Engineer: The target is an RRM domain of mouse RNA-binding protein 12B-A: LCIYIRNLPFDVTKGEVQKFFADFSLVEDDIYLLCDDKGVGLGEALVRFKSEEQAMKAERLNRQRFLGIEVLLRLISE

The starting design is a 90-residue minibinder: SAARRRRARRDRRIFLRAARRLKREIERANGRATRKEFEDIVNENVRELAEKNPSIAASARFEGDTFIFAGKFRGAGVGKAFTMRIRARQ

Structure prediction before any mutation:
Amino acid sequence: LCIYIRNLPFDVTKGEVQKFFADFSLVEDDIYLLCDDKGVGLGEALVRFKSEEQAMKAERLNRQRFLGIEVLLRLISE
Amino acid sequence: SAARRRRARRDRRIFLRAARRLKREIERANGRATRKEFEDIVNENVRELAEKNPSIAASARFEGDTFIFAGKFRGAGVGKAFTMRIRARQ
């Protein structure tokens, strides 16, 4: 299972996403920043969790603020 | 494809309308709202846009007293809708 994240800054780094999910001990390979054709960030990411339970816990962070802006989190299959 | 181009044009129009509304709301609040109230205004608008339009990627940013609002339309490039100064009530 993955968490799909929207409304991140277009220039967000994997390190900043790791910090947002600090309680889940993510590594950078768990985080996939979505980009356009030119490699510029879309403010979106996919984050892999090691279990469904962890992903469901992470989804509870929905609408918490990241640098003053609420992020939207959704649990997705795959 | 033609369908993808039509979606991108529709998404751009929707984004620009939302951006104009947000800019007006921020302008009305300048000098009168706290920083927290500006964040609340922005987040309400961005959440509504994102929930209703999954194919629009929008980025809202506060950099000190500057607010920047930009959009991307999957495969259509980057558009900066506006940048403006915020003056929060002390």
């Amino acid at each position: 299972l993955c968490i799909y994240i929207r409304n991140l800054p277009f220039d967000v780094t994997k390190g900043e996403v790791q910090k947002f999910f600090a309680d889940f001990s993510l590594v950078e390979d768990d985080i996939y920043l979505l980009c356009d054709d030119k490699g510029v960030g879309l403010g979106e990411a996919l984050v892999r969790f090691k279990s469904e339970e962890q992903a469901m816990k992470a989804e509870r962070l929905n609408r918490q603020r990241f640098l003053g802006i609420e992020v939207l989190l959704r649990l997705i299959s795959e | 494809s033609a369908a993808r181009r039509r979606r991108a044009r529709r998404d751009r129009r929707i984004f620009l309308r939302a951006a104009r509304r947000l800019k007006r709301e921020i302008e009305r609040a300048n000098g009168r709202a706290t920083r927290k109230e500006f964040e609340d205004i922005v987040n309400e608008n961005v959440r509504e846009l994102a929930e209703k339009n999954p194919s629009i990627a929008a980025s809202a940013r506060f950099e000190g007293d500057t607010f920047i609002f930009a959009g991307k339309f999957r495969g259509a490039g980057v558009g900066k809708a506006f940048t403006m100064r915020i003056r929060a009530r002390q």

How does it sit?

Analyst: Every structure here, and every gain or loss in binding, is computed rather than measured. On the binder's second helix, Glu39 and Asp40 form salt bridges with target Arg65, Asn43 hydrogen-bonds to the target's backbone, and Arg47 pairs with target Glu70. The backbones of binder Ala50, Asn53 and Ile56 hydrogen-bond to target Arg6, while the binder's first two strands cover target Phe10, Leu42 and Ile69. This is our template, meaning the best design so far, against which each swap is judged.

Engineer: What happens with lysine in place of Ile56, the loop residue whose backbone meets target Arg6?

Analyst: Predicted binding is greatly reduced, and the binder has no reliable placement. A positive charge near target Arg6 may be unwelcome, or the loop may need isoleucine to hold its shape.

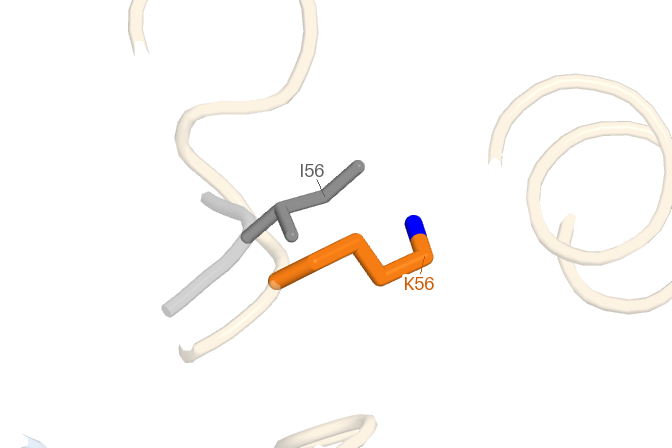
Lysine in place of binder Ile56, with the old side chain gray and the new one orange; target residues, blue in close-ups, are too distant to appear here. Each close-up shows one of several predicted models, with close polar atoms joined by dashes; the text counts only contacts that most of the models share.

Engineer: Take methionine in place of Val42 with aspartate in place of Asn53. The valine grazes target Ile69, and the asparagine's backbone bonds to target Arg6.

Analyst: That design comes out far behind in the prediction, with its docking uncertain. Methionine could crowd the helix or aspartate could unsettle the loop, but their effects cannot be separated.

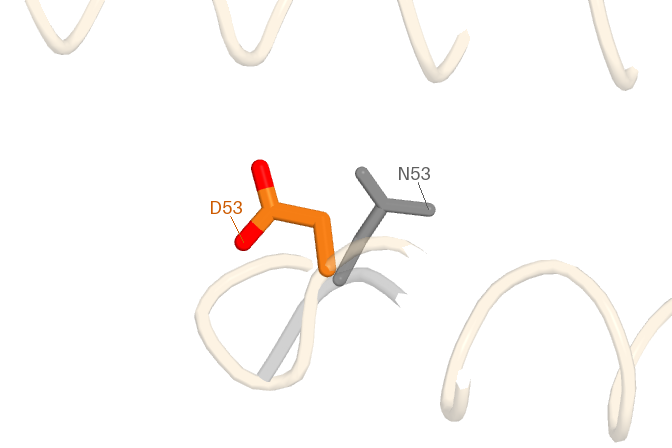
Aspartate in place of binder Asn53, overlaid on the template's pose, with no target residue near enough to draw.

Engineer: Binder Asn43 hydrogen-bonds to the backbone of target Gly68 and Glu70, and rests against Ile69 and Glu70. What about leucine in place of Asn43?

Analyst: The swap is predicted to be strongly deleterious, and no dependable complex emerges. Leucine is similar in size, but its side chain cannot hydrogen-bond, so it probably leaves those backbone groups without a partner.

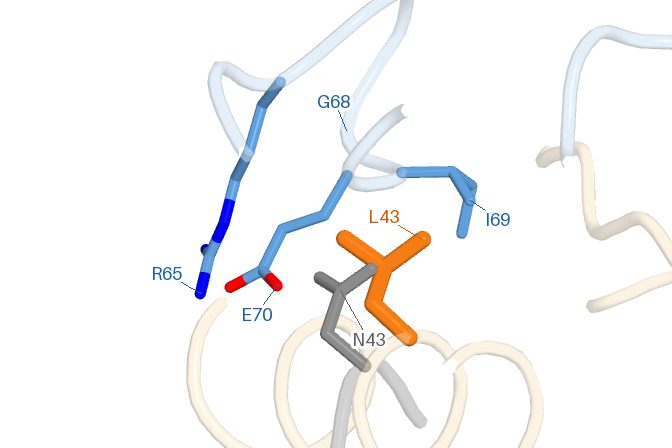
Leucine in place of binder Asn43, overlaid on the template's pose beside target Arg65, Gly68, Ile69 and Glu70.

Engineer: And histidine in place of Lys36 with aspartate in place of Glu39? The lysine sits near the like charge of target Arg65, while the glutamate pairs with that arginine and touches target Gly68.

Analyst: Predicted binding is reduced, and the new contacts are uncertain. Aspartate keeps the charge but may be too short to pair well, though the histidine could also be responsible.

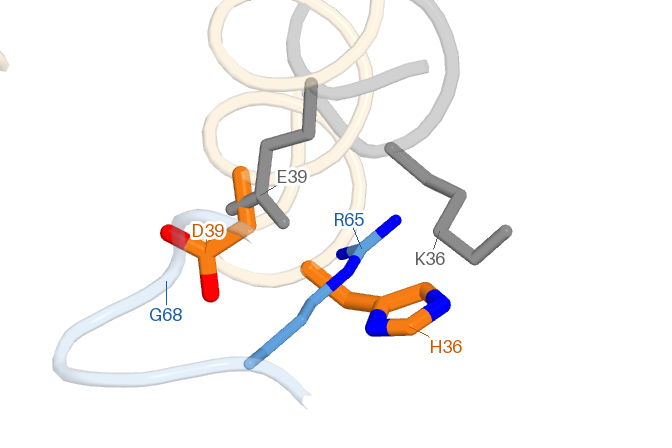
Histidine in place of binder Lys36 and aspartate in place of Glu39, with target Arg65 and Gly68.

Engineer: What about changing only that salt-bridging residue, with serine in place of Glu39?

Analyst: The modelled interface deteriorates sharply, leaving no trustworthy arrangement. Serine has neither the charge nor the reach of glutamate, which suggests that the bridge to target Arg65 matters.

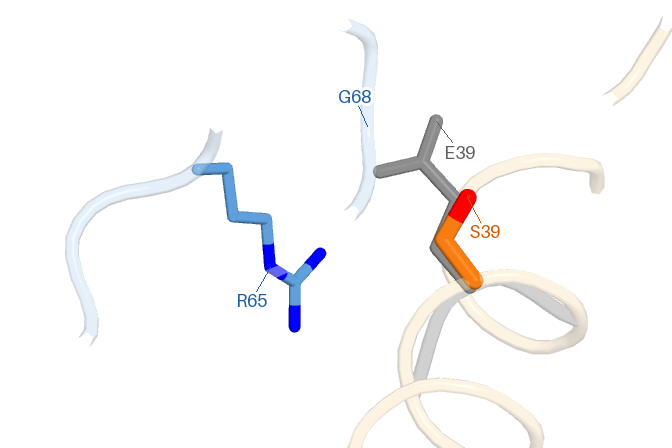
Serine in place of binder Glu39, overlaid on the template's pose near target Arg65 and Gly68.

Engineer: Further along the helix, binder Ala50 meets target Arg6 through its backbone. How does leucine in place of Ala50 fare?

Analyst: It comes out far ahead in the prediction and becomes the template. Leucine keeps the backbone bond and lies against target Asn7 and Leu72, probably burying surface that alanine cannot reach. Elsewhere, binder Ser59 gains a hydrogen bond to the backbone of target Leu8 and contact with Pro9. Binder Arg61 trades its salt bridge with target Asp11 for contact with Leu67, and some packing against target Gly68 and Val40 is lost.

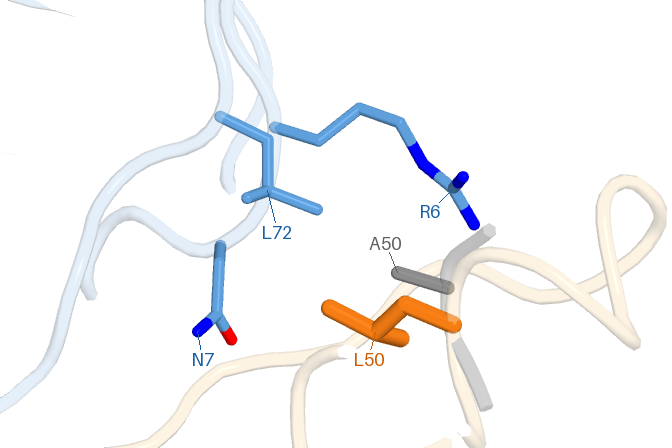
Leucine in place of binder Ala50, with target Arg6, Asn7 and Leu72.

Engineer: In this template, binder Lys36 has no lasting contact with the target. What does arginine in place of Lys36 do?

Analyst: Predicted binding is essentially unchanged, so lysine stays. The arginine lies near target Arg65, but exchanging one positive residue for another presumably alters the repulsion little.

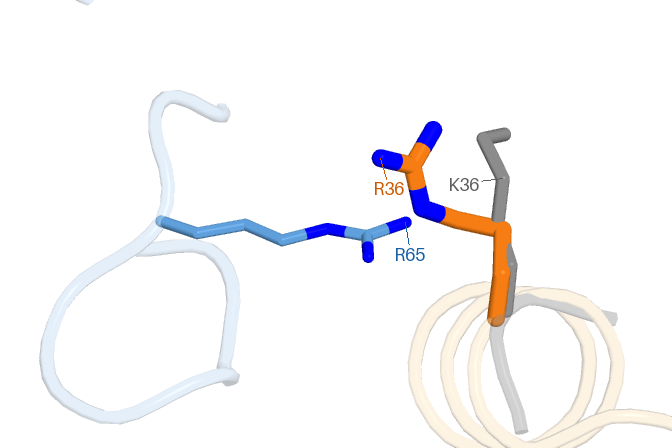
Arginine in place of binder Lys36, with target Arg65.

Engineer: Consider alanine in place of Leu50 with valine in place of Lys80. The leucine touches target Asn7 and Leu72, while the lysine, on the third strand, has no consistent target partner.

Analyst: Predicted binding drops steeply. Alanine keeps the backbone bond to target Arg6 but loses the side-chain packing, and hydrogen bonds to the backbone of target Leu8 and Leu67 also go. The earlier single swap points to position 50 as the likely cause, although valine may contribute.

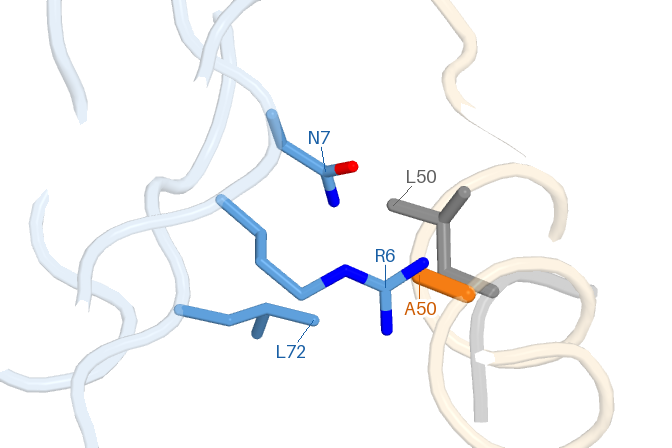
Alanine in place of binder Leu50, with target Arg6, Asn7 and Leu72.

Engineer: What about aspartate in place of Asn43, whose amide bonds to the backbone of target Gly68 and Glu70?

Analyst: The design falls far behind in the prediction and cannot be placed with confidence. Aspartate has nearly the same shape, but its side chain cannot donate a hydrogen bond, and its charge may be costly to bury against the target's backbone.

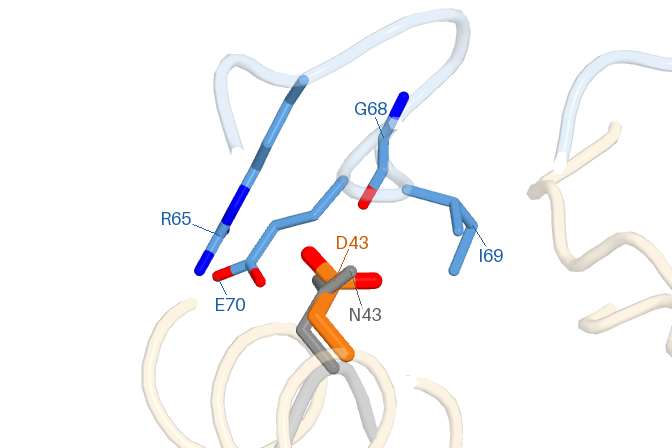
Aspartate in place of binder Asn43, overlaid on the template's pose beside target Arg65, Gly68, Ile69 and Glu70.

Engineer: On the first strand, binder Ala57 rests on target Leu42. What comes of glutamate in place of Ala57?

Analyst: It is predicted to be deleterious. Glutamate still touches target Leu42, so lost contact is not the explanation. A carboxylate may be poorly suited to that nonpolar neighbour, particularly with target Glu44 nearby.

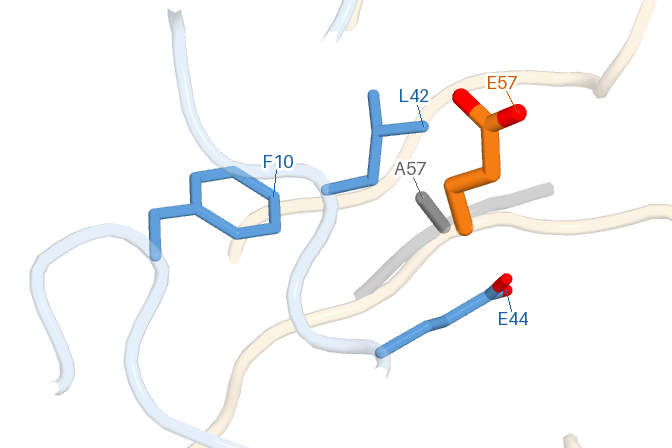
Glutamate in place of binder Ala57, with target Phe10, Leu42 and Glu44.

Engineer: And leucine in place of Ala70, which meets target Phe10 from the second strand?

Analyst: That is predicted to be neutral, and the template keeps alanine. Leucine touches the same ring, while binder Lys72 loses a hydrogen bond to the backbone of target Gly41. The extra bulk finds no new partner, which may be why it adds nothing.

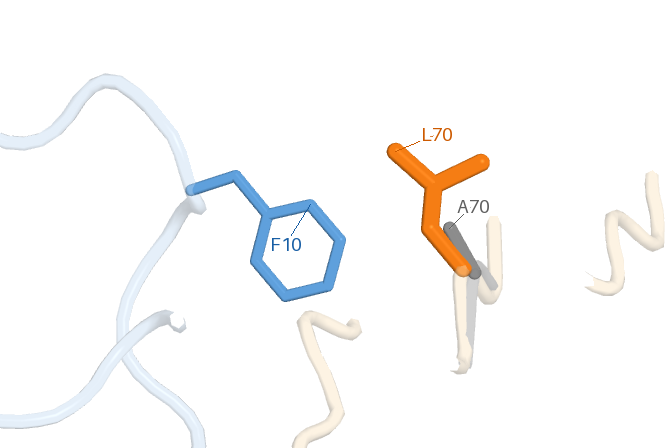
Leucine in place of binder Ala70, with target Phe10.

Engineer: Suppose we have glutamate in place of Asp40 and tyrosine in place of Asn43. The aspartate pairs with target Arg65, and the asparagine holds the backbone of target Gly68 and Glu70.

Analyst: The modelled interface deteriorates severely, with no clear docking. Glutamate preserves the charge, so I suspect the bulky ring replacing the amide, but this design isolates neither swap.

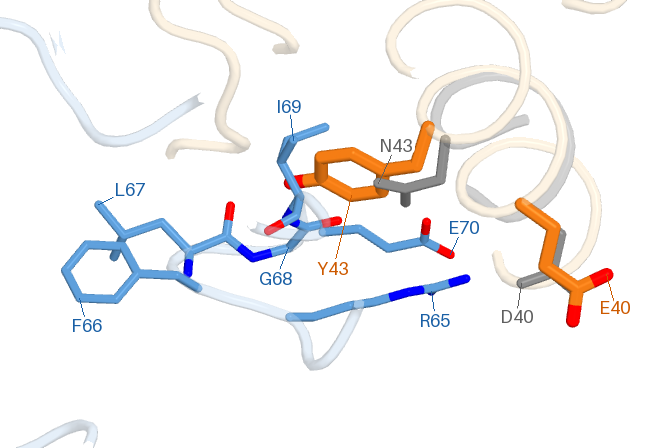
Glutamate in place of binder Asp40 and tyrosine in place of Asn43, overlaid on the template's pose along target Arg65 through Glu70.

Engineer: Binder Asn43 also lies against target Ile69. How about isoleucine in place of Asn43?

Analyst: Predicted binding is much reduced, and the binder's position is unresolved. Any nonpolar contact isoleucine might offer apparently cannot replace the amide's hydrogen bonds.

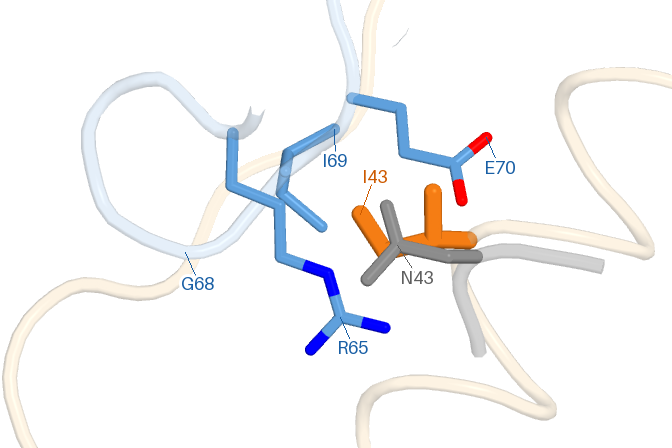
Isoleucine in place of binder Asn43, overlaid on the template's pose beside target Arg65, Gly68, Ile69 and Glu70.

Engineer: Binder Ala58, on the first strand, only brushes target Asn7, Leu8, Phe10, Leu42 and Gly43. What does valine in place of Ala58 give?

Analyst: It comes out about level in the prediction and is not carried forward. Valine skims the same residues, so its added methyl groups seem neither to clash nor to pack usefully.

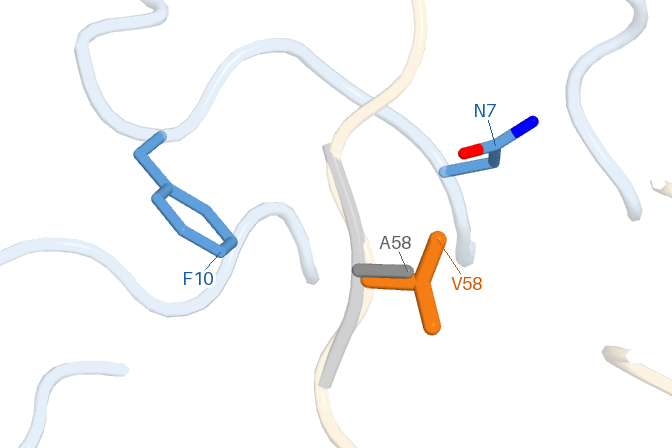
Valine in place of binder Ala58, with target Asn7 and Phe10.

Engineer: What about isoleucine in place of Glu39, which still bridges to target Arg65 in this template?

Analyst: The design comes out behind in the prediction. Isoleucine makes only glancing contact with target Arg65 and Gly68. As with serine, the missing salt bridge is the likely cost.

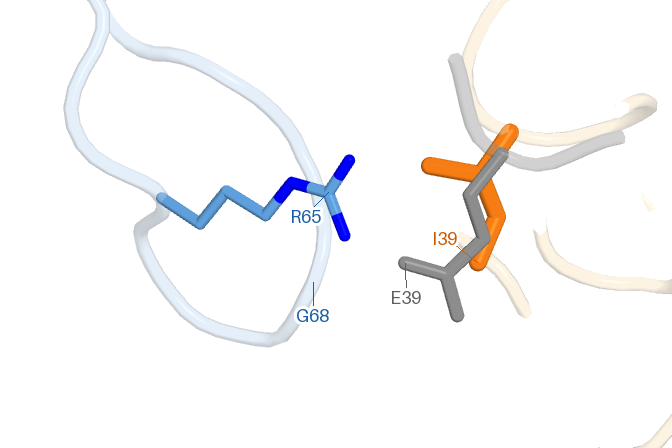
Isoleucine in place of binder Glu39, with target Arg65 and Gly68.

Engineer: Take tyrosine in place of Asn43 with valine in place of Phe67, on the second strand. Both old residues touch target Ile69, and the asparagine bonds to the backbone on either side of it.

Analyst: The pair is predicted to be highly deleterious, and its contacts cannot be assigned reliably. That fits the other designs lacking Asn43, though removing the phenylalanine ring could also weaken the packing around target Ile69.

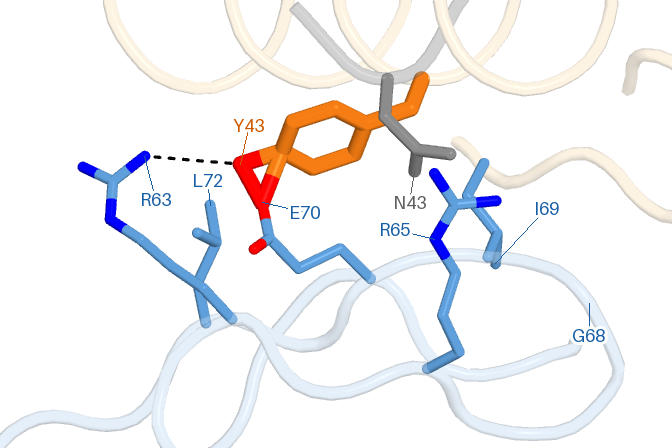
Tyrosine in place of binder Asn43, with target Arg63, Arg65, Gly68, Ile69, Glu70 and Leu72.

Engineer: And phenylalanine in place of Leu50 with valine in place of Phe82? The leucine sits against target Asn7 and Leu72, while binder Phe82, on the third strand, makes no sustained target contact.

Analyst: The modelled interface improves greatly, and both swaps enter the template. Binder Phe50 keeps the backbone bond and both packing partners, and now also lies against target Arg6. Binder Val82 has no regular target partner. Binder Glu39 regains contact with target Gly68, while binder Arg47 loses target Leu72, and binder Ser59 loses target Pro9 and its bond to the Phe10 backbone. The broad ring, a good match for arginine's flat end group, plausibly explains the gain, but neither swap is seen alone.

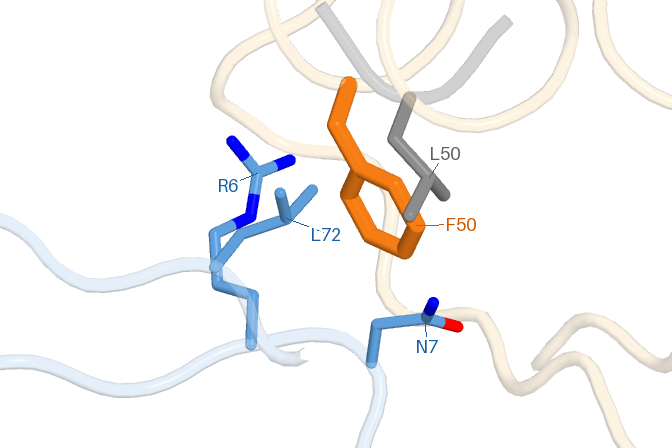
Phenylalanine in place of binder Leu50, with target Arg6, Asn7 and Leu72.

Engineer: What about asparagine in place of Phe50 with methionine in place of Phe67? The first ring covers target Arg6, Asn7 and Leu72, and the second now just grazes target Ile69.

Analyst: That design lands far behind in the prediction, without a credible bound arrangement. A small polar residue at position 50 probably gives up the packing there, though methionine's share is unknown.

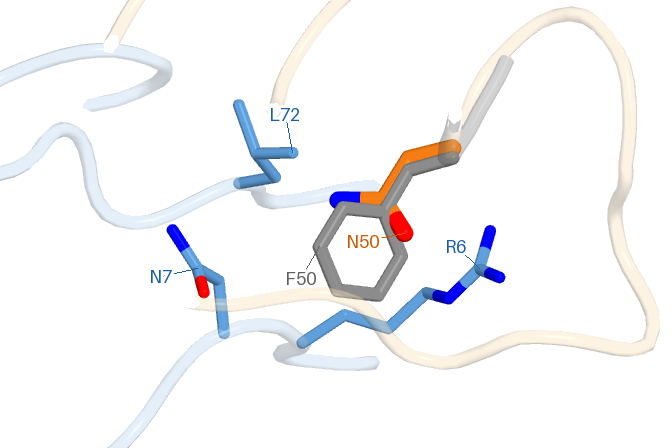
Asparagine in place of binder Phe50, overlaid on the template's pose beside target Arg6, Asn7 and Leu72.

Engineer: Which design is best overall?

Analyst: The one with phenylalanine in place of Ala50 and valine in place of Phe82, whose predicted binding is greatly improved over the start and whose interface is modelled with confidence: SAARRRRARRDRRIFLRAARRLKREIERANGRATRKEFEDIVNENVRELFEKNPSIAASARFEGDTFIFAGKFRGAGVGKAVTMRIRARQ

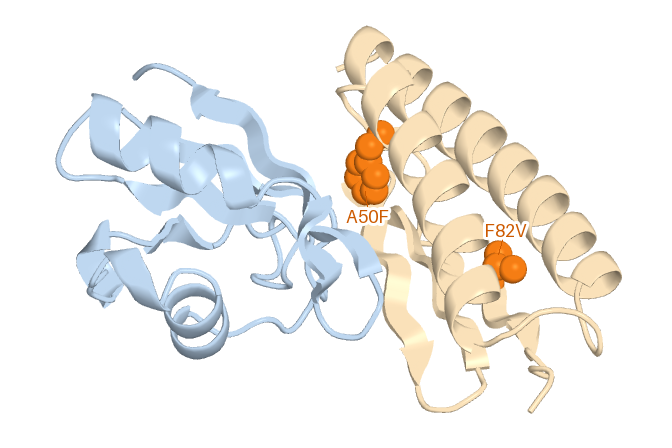
The whole final complex, with the target pale blue, the binder pale orange and the side chains that differ from the start as orange spheres.

Engineer: So what does this target want from a binder?

Analyst: The predictions favor a helix with a large nonpolar side chain at position 50, reaching target Asn7 and Leu72. The best design has phenylalanine there, which also covers target Arg6. They favor asparagine at 43, hydrogen-bonding to the backbone of target Gly68 and Glu70, and glutamate at 39, joining binder Asp40 against target Arg65. Around these, the binder's loop offers its backbone to target Arg6, and its strands cover target Phe10, Leu42 and Ile69.

Larger side chains at binder positions 36, 58 and 70 bring no predicted gain. The changes to avoid, by these predictions, are a small residue at 50, a nonpolar, aromatic or acidic one at 43, an uncharged one at 39, lysine at 56 and glutamate at 57.